Side-chain swaps in a minibinder against a MarR family regulator

The target is a MarR family transcriptional regulator from Hyphomicrobiales.

Target sequence: MIDIDPQHARLSGDETLPEVGLGLLLREADQSFNRLLRGKLAEHGVTFGQFQHLRHLWAEDGLTQVEISRRIGIEKASSTSIVESLERAGWILRERDGSDRRKIRIVLTADGRGLEARLWDCARDTNRVAAQGFRPAEMAALFAGLTRVIENLKAGR

Starting binder sequence: MTDVARKFEKRHPDGWEEVKEYLKRKGLSPEKFRAFERFLSYIFFPDDKEELLRAFFEVVGFEPGEKVVSLILELLKR

None of these binders has been made or assayed, so all structures and outcomes are predictions.

The first mutant carries K7S and R34E, and it ranks lower than the starting design, which remains the incumbent, the best so far. Binder K7 lies against target W120 and forms a salt bridge with E116, while serine reaches neither. At binder position 34, a salt bridge with target E151 gives way to neighboring negative charges. Either swap could account for the drop.

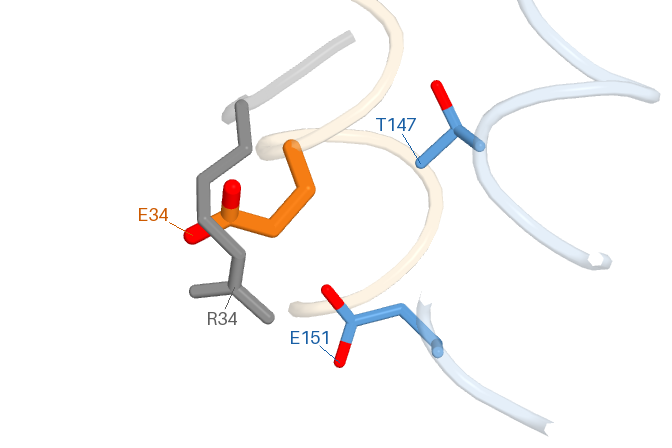
The binder's R34E swap near target T147 and E151, with the old side chain gray, the new one orange and target residues blue. In every panel, a dashed line is a polar contact in that particular model; the discussion ignores those that don't recur across predictions.

E51G leaves predicted affinity about the same. The glutamate rests on target P136 and glycine only grazes it, which suggests that this contact contributes little. The swap is not kept.

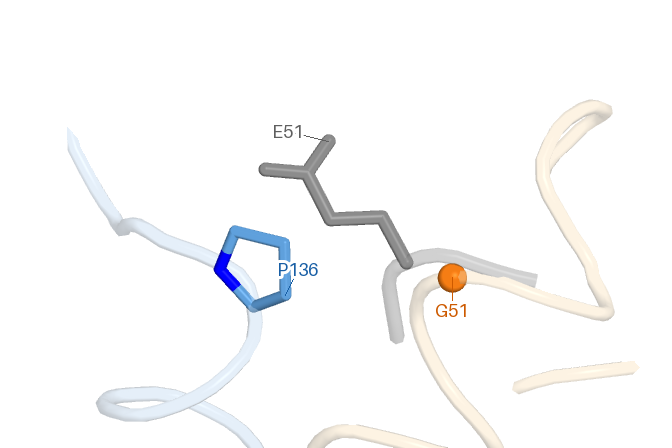
E51G beside target P136.

F39H is predicted to weaken binding greatly. The phenylalanine covers target M139, A140 and F143, whereas histidine retains only F143. The salt bridges from binder E31 and R34 to target R148 and E151 also disappear. A smaller, more polar ring probably suits this hydrophobic patch poorly.

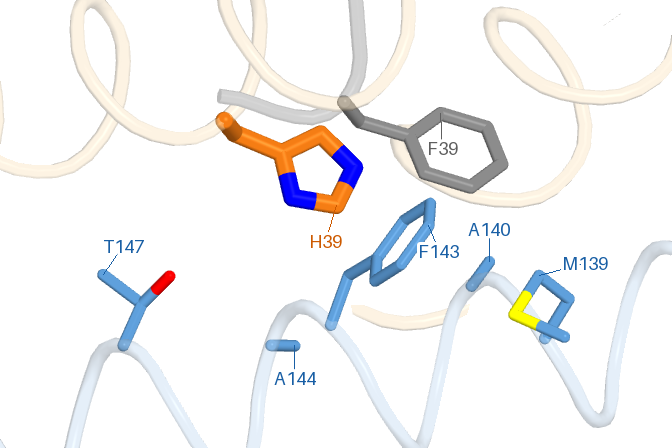
F39H with target M139, A140 and F143.

With R34Y, the mutant ranks about level with the incumbent and is set aside. Tyrosine gives up the salt bridge to target E151, but still lies against that residue and also reaches T147. The salt bridge thus seems dispensable, at least when other contact replaces it.

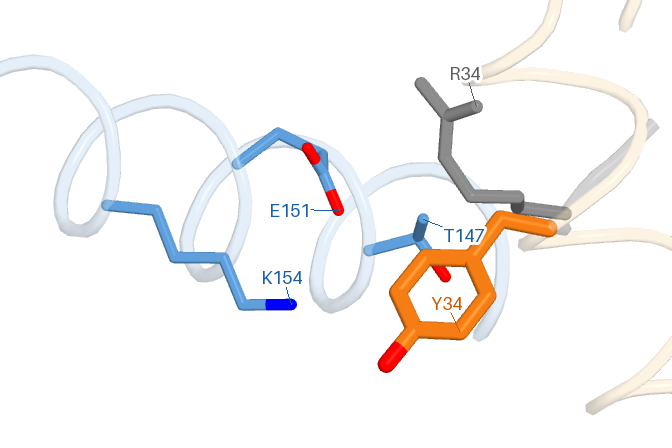
R34Y near target T147, E151 and K154.

Together, D48N and E51V are predicted to destabilize the complex severely. Binder N48 settles onto target P136, binder V51 largely withdraws from it, and the binder shifts. Binder E31 and R34 lose their salt bridges, although R38 gains one with target E151. The shift may matter more than either local change.

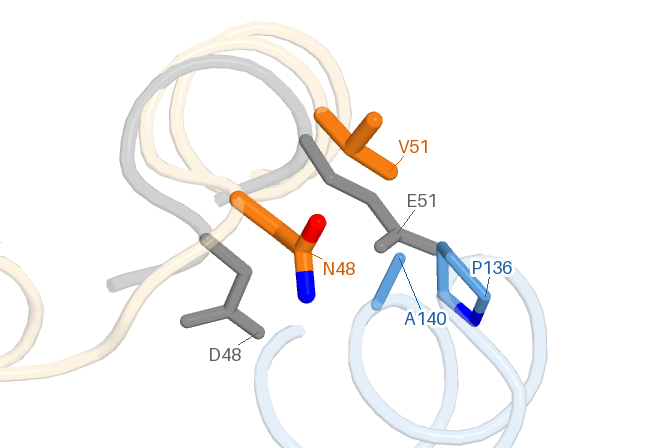
E51V and D48N near target P136 and A140, with the old binder laid onto the new pose.

For F45Y, predicted affinity is higher, and this mutant becomes the incumbent. Both rings sit against target W120, A123 and R124, and binder Y42 loses touch with target A131, so the contacts do not explain the gain. Tyrosine keeps the aromatic face and adds a hydroxyl, which may suit a partly polar site.

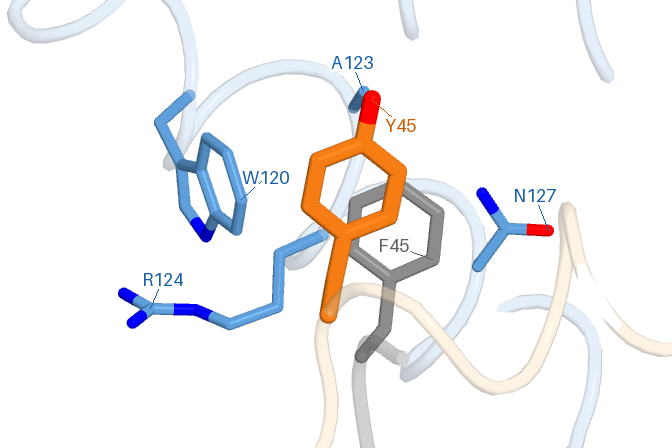
F45Y among target W120, A123, R124 and N127.

E51R ranks lower than the new incumbent. Arginine touches target P136 as glutamate does; elsewhere, binder R11 gains a hydrogen bond to the backbone of target W58, and binder Y45 loses target A123. Since glycine is tolerated here in the starting design, the cost may come from added bulk or positive charge.

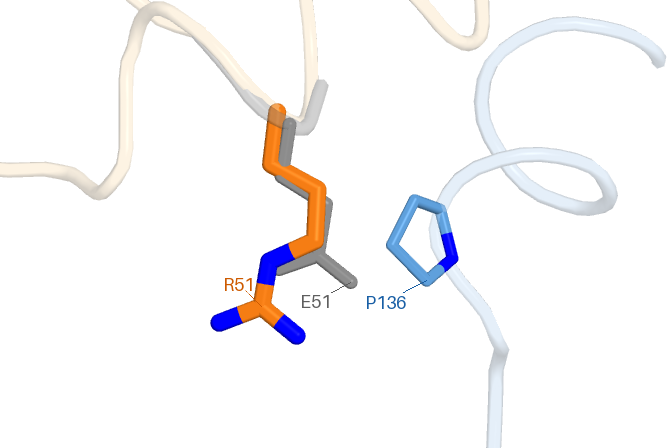
E51R beside target P136.

The Y45V mutant ranks far lower. Where tyrosine spans target W120, A123 and R124, valine merely brushes R128, and the binder sits differently on the target. A short, branched side chain apparently cannot anchor this site as the ring does.

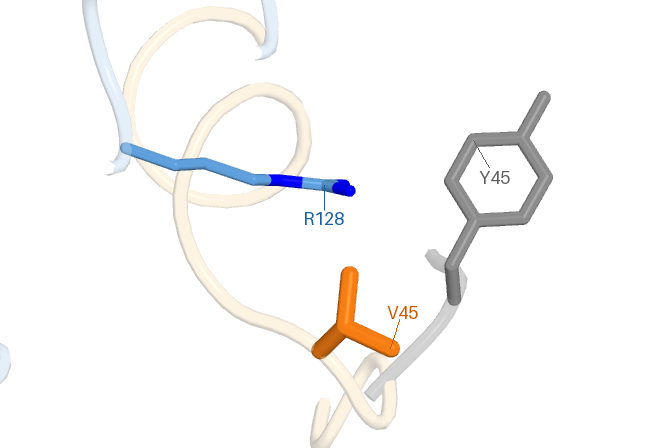
Y45V near target R128, with the old binder laid onto the new pose.

Combining A35L with F56K is predicted to weaken binding sharply. In the incumbent, binder A35 meets target T147 and binder F56 meets target A140. The mutant cannot be placed reliably, so its contacts are unknown. Crowding by leucine and a charge on a nonpolar surface are both plausible causes.

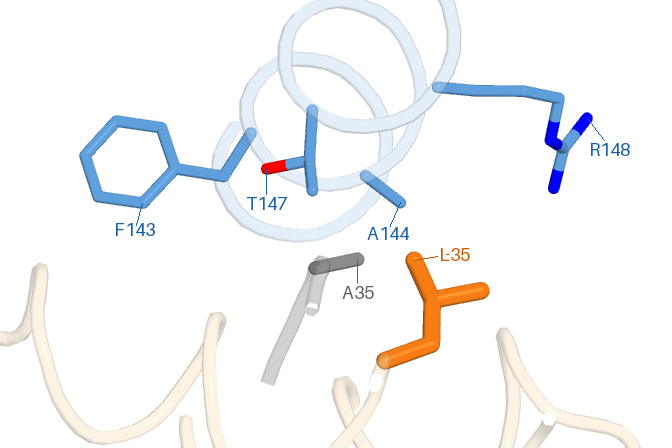
A35L with target F143, A144, T147 and R148.

With R38K and Y45L, predicted affinity is much lower. Binder residue 38 moves from target F143 to T147 and escapes the like charge of K154. Binder L45 keeps target W120 and R124 but trades A123 for N127. Losing the flat ring may be the problem, though the paired swaps cannot be separated.

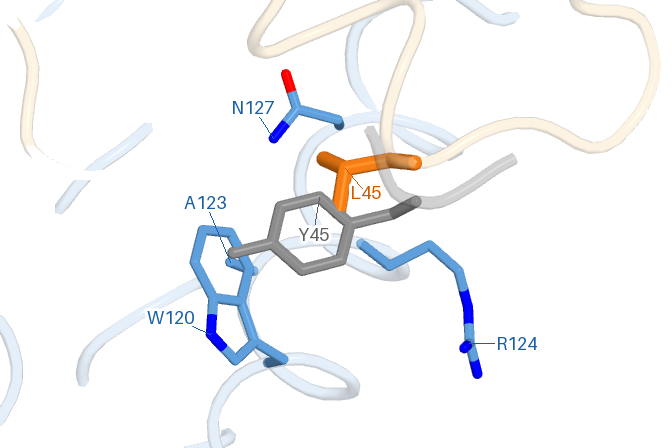
Y45L among target W120, A123, R124 and N127.

Y45D is predicted to destabilize the complex greatly. Aspartate makes no lasting contact with the target, and binder R34 no longer lies against target E151. Although target R124 offers an opposite charge, a small acid seems a poor substitute for a broad aromatic surface.

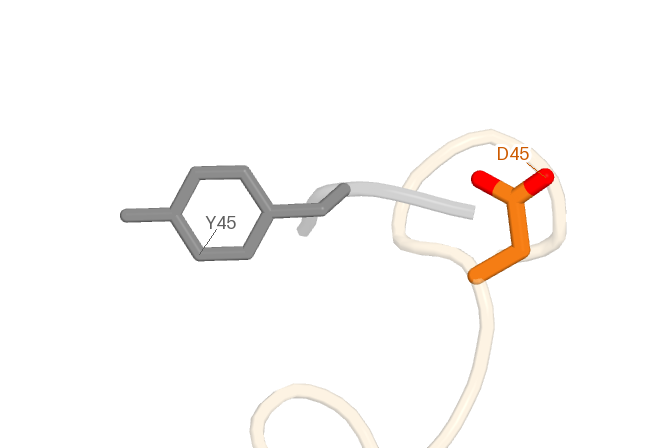
Y45D with the old binder laid onto the new pose and no target residue near enough to draw.

The mutant bearing R38L and Y42L ranks far lower. Binder R38 normally touches target F143, and binder Y42 spreads across target N127, M139 and F143. No dependable arrangement of the complex emerges with the leucines, so new contacts cannot show which swap does the harm.

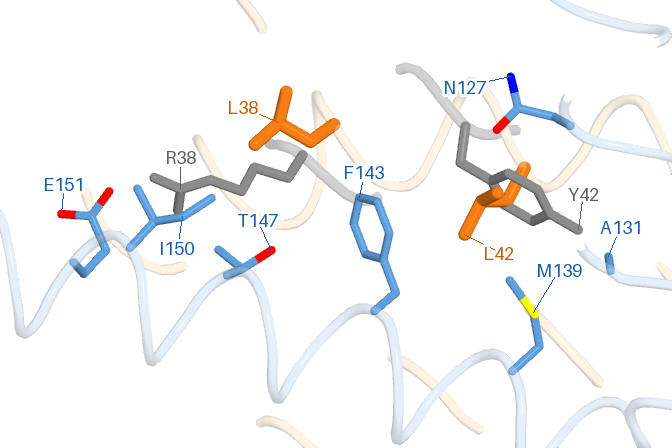
Y42L and R38L with target N127, M139, F143 and T147.

A35N plus V59F is predicted to weaken binding considerably. Asparagine hardly reaches target T147, where alanine sits snugly, and phenylalanine leaves target A137 and A140 for A144 while keeping A141. Binder E31 and F56 also lose their packing against target R148 and A140, respectively. Larger side chains may spoil the close fit between the helices.

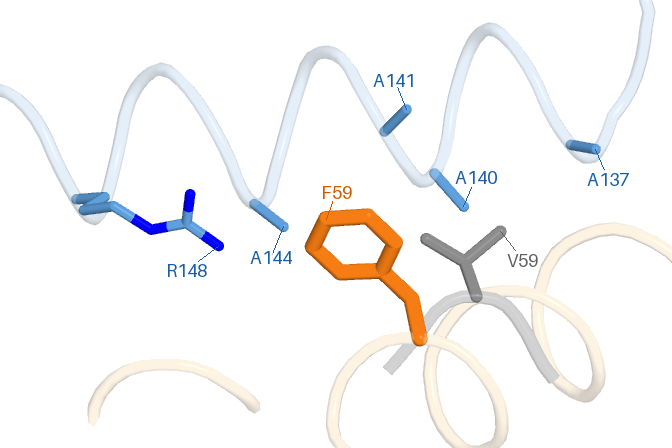
V59F facing target A137, A140, A141 and A144.

For Y42S with L52Y, predicted affinity is far lower. Binder S42 keeps target F143 but loses N127 and M139, while binder residue 52 stays on target P136. The contacts point toward the missing ring at 42, though this pair alone cannot establish that.

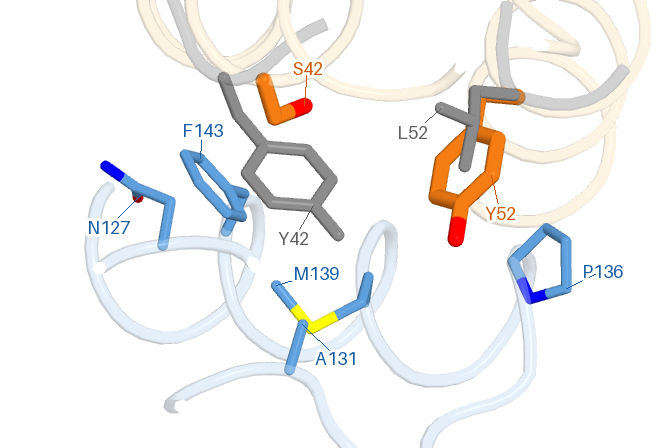
Y42S and L52Y with target N127, P136, M139 and F143.

Pairing Y45M with F56A is predicted to destabilize the complex severely. The incumbent's two rings cover target W120, A123, R124 and A140, but neither replacement holds a consistent contact. The binder shifts, losing the hydrogen bond from its D3 to target H56 and the salt bridge from its K7 to target E116. Removing both rings seems to loosen even distant parts of the interface.

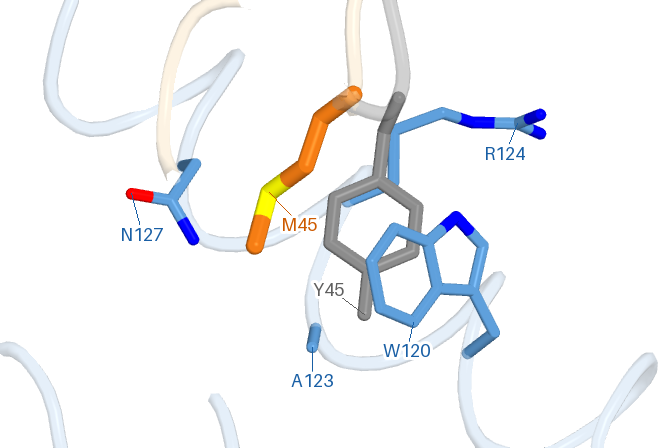
Y45M with target W120, A123, R124 and N127.

L52Y alone ranks about even with the incumbent and is not carried forward. Tyrosine keeps the leucine's contact with target P136 and adds M139, to no evident benefit. Its tolerance suggests that Y42S drives the loss when those two swaps are combined.

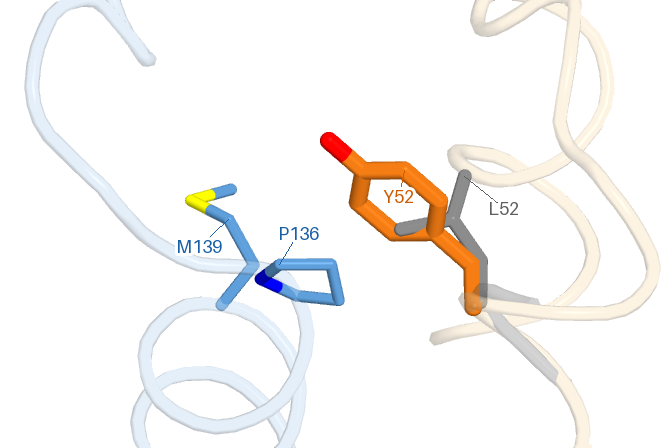
L52Y beside target P136 and M139.

The mutant with Y45I and F56I ranks far lower. These swaps again remove the rings that meet target W120, A123, R124 and A140, and the binder's position on the target becomes uncertain. Isoleucine is nonpolar, so hydrophobicity alone appears insufficient at one or both sites.

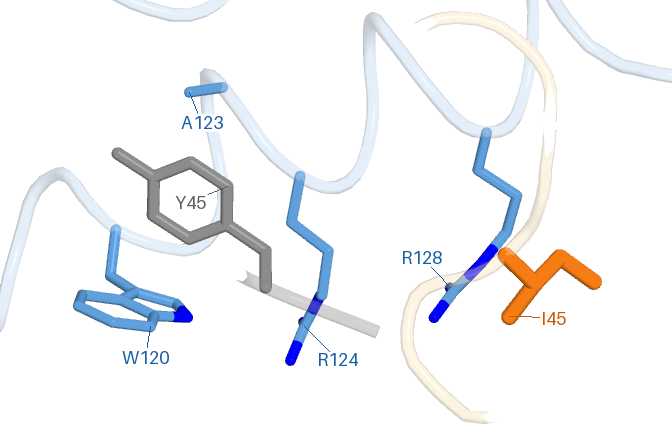
Y45I near target W120, A123, R124 and R128, with the mutant laid onto the earlier design's pose.

With V59N, predicted affinity is much lower. Valine nestles against target A137, A140 and A141, while asparagine loses A137; elsewhere, binder Y42 regains target A131. The alanine methyl groups offer an amide no hydrogen bonds, which probably makes it costly to bury here.

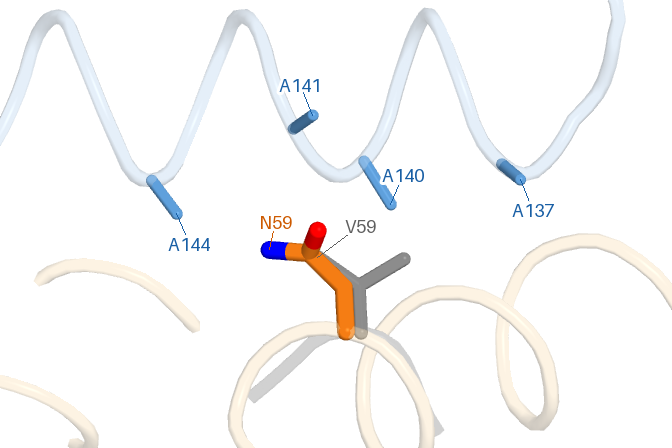
V59N facing target A137, A140, A141 and A144.

K7R and P46M together are predicted to strengthen binding, and the mutant becomes the incumbent. Arginine preserves the lysine's contact with target A59 and its salt bridge with E116. In a binder loop, methionine lies against target R128, whereas proline has no lasting partner. Binder D47 also gains a salt bridge with target R128, and binder R11 a hydrogen bond to the backbone of target W58. The new hold on R128 is a plausible cause, but neither swap is tried alone.

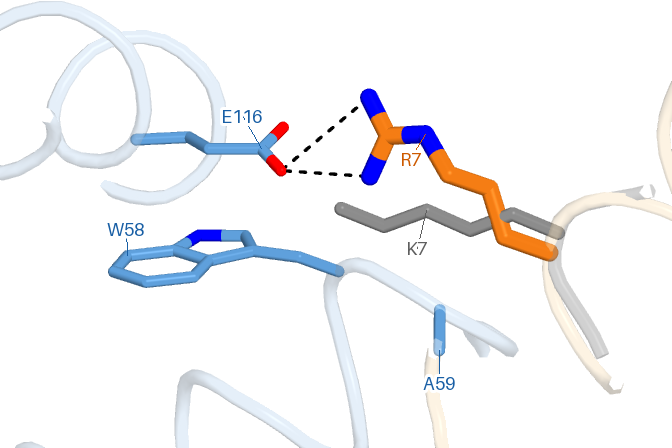
K7R with target W58, A59 and E116.

This mutant is the best design overall. It carries K7R, F45Y and P46M, ranks far higher than the starting design, and has a confidently predicted interface.

Final binder sequence: MTDVARRFEKRHPDGWEEVKEYLKRKGLSPEKFRAFERFLSYIFYMDDKEELLRAFFEVVGFEPGEKVVSLILELLKR

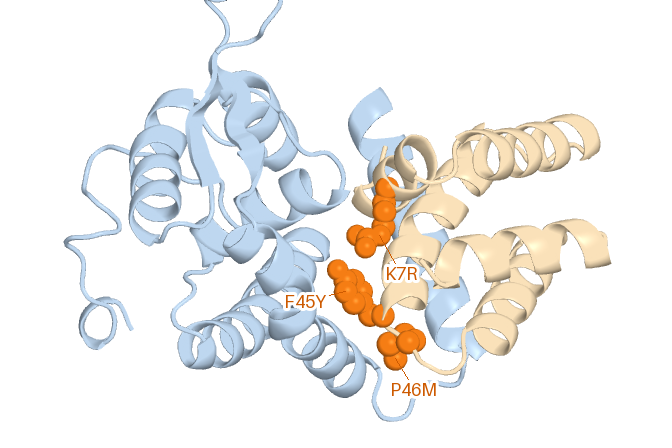
The final complex, with the target pale blue, the binder pale orange and the side chains changed by K7R, F45Y and P46M as orange spheres.

Against this target, the predictions favor an interface built on aromatic side chains. Binder position 45 needs a ring against target W120, A123 and R124, with tyrosine preferred to phenylalanine. Binder F39 and Y42 cover the hydrophobic patch around target M139 and F143, and a compact nonpolar residue at binder position 59 suits target A137, A140 and A141. Binder A35 and F56 are also worth keeping, although the evidence for them comes only from paired swaps.

Around that core, the predictions favor a positive side chain at binder position 7 facing target E116, together with binder M46 and D47 against target R128. Binder positions 34, 51 and 52 each tolerate some change. The predictions argue against nonaromatic residues at binder position 45, small or polar replacements for F39, Y42 and V59, arginine at 51, and possibly a negative charge facing target E151.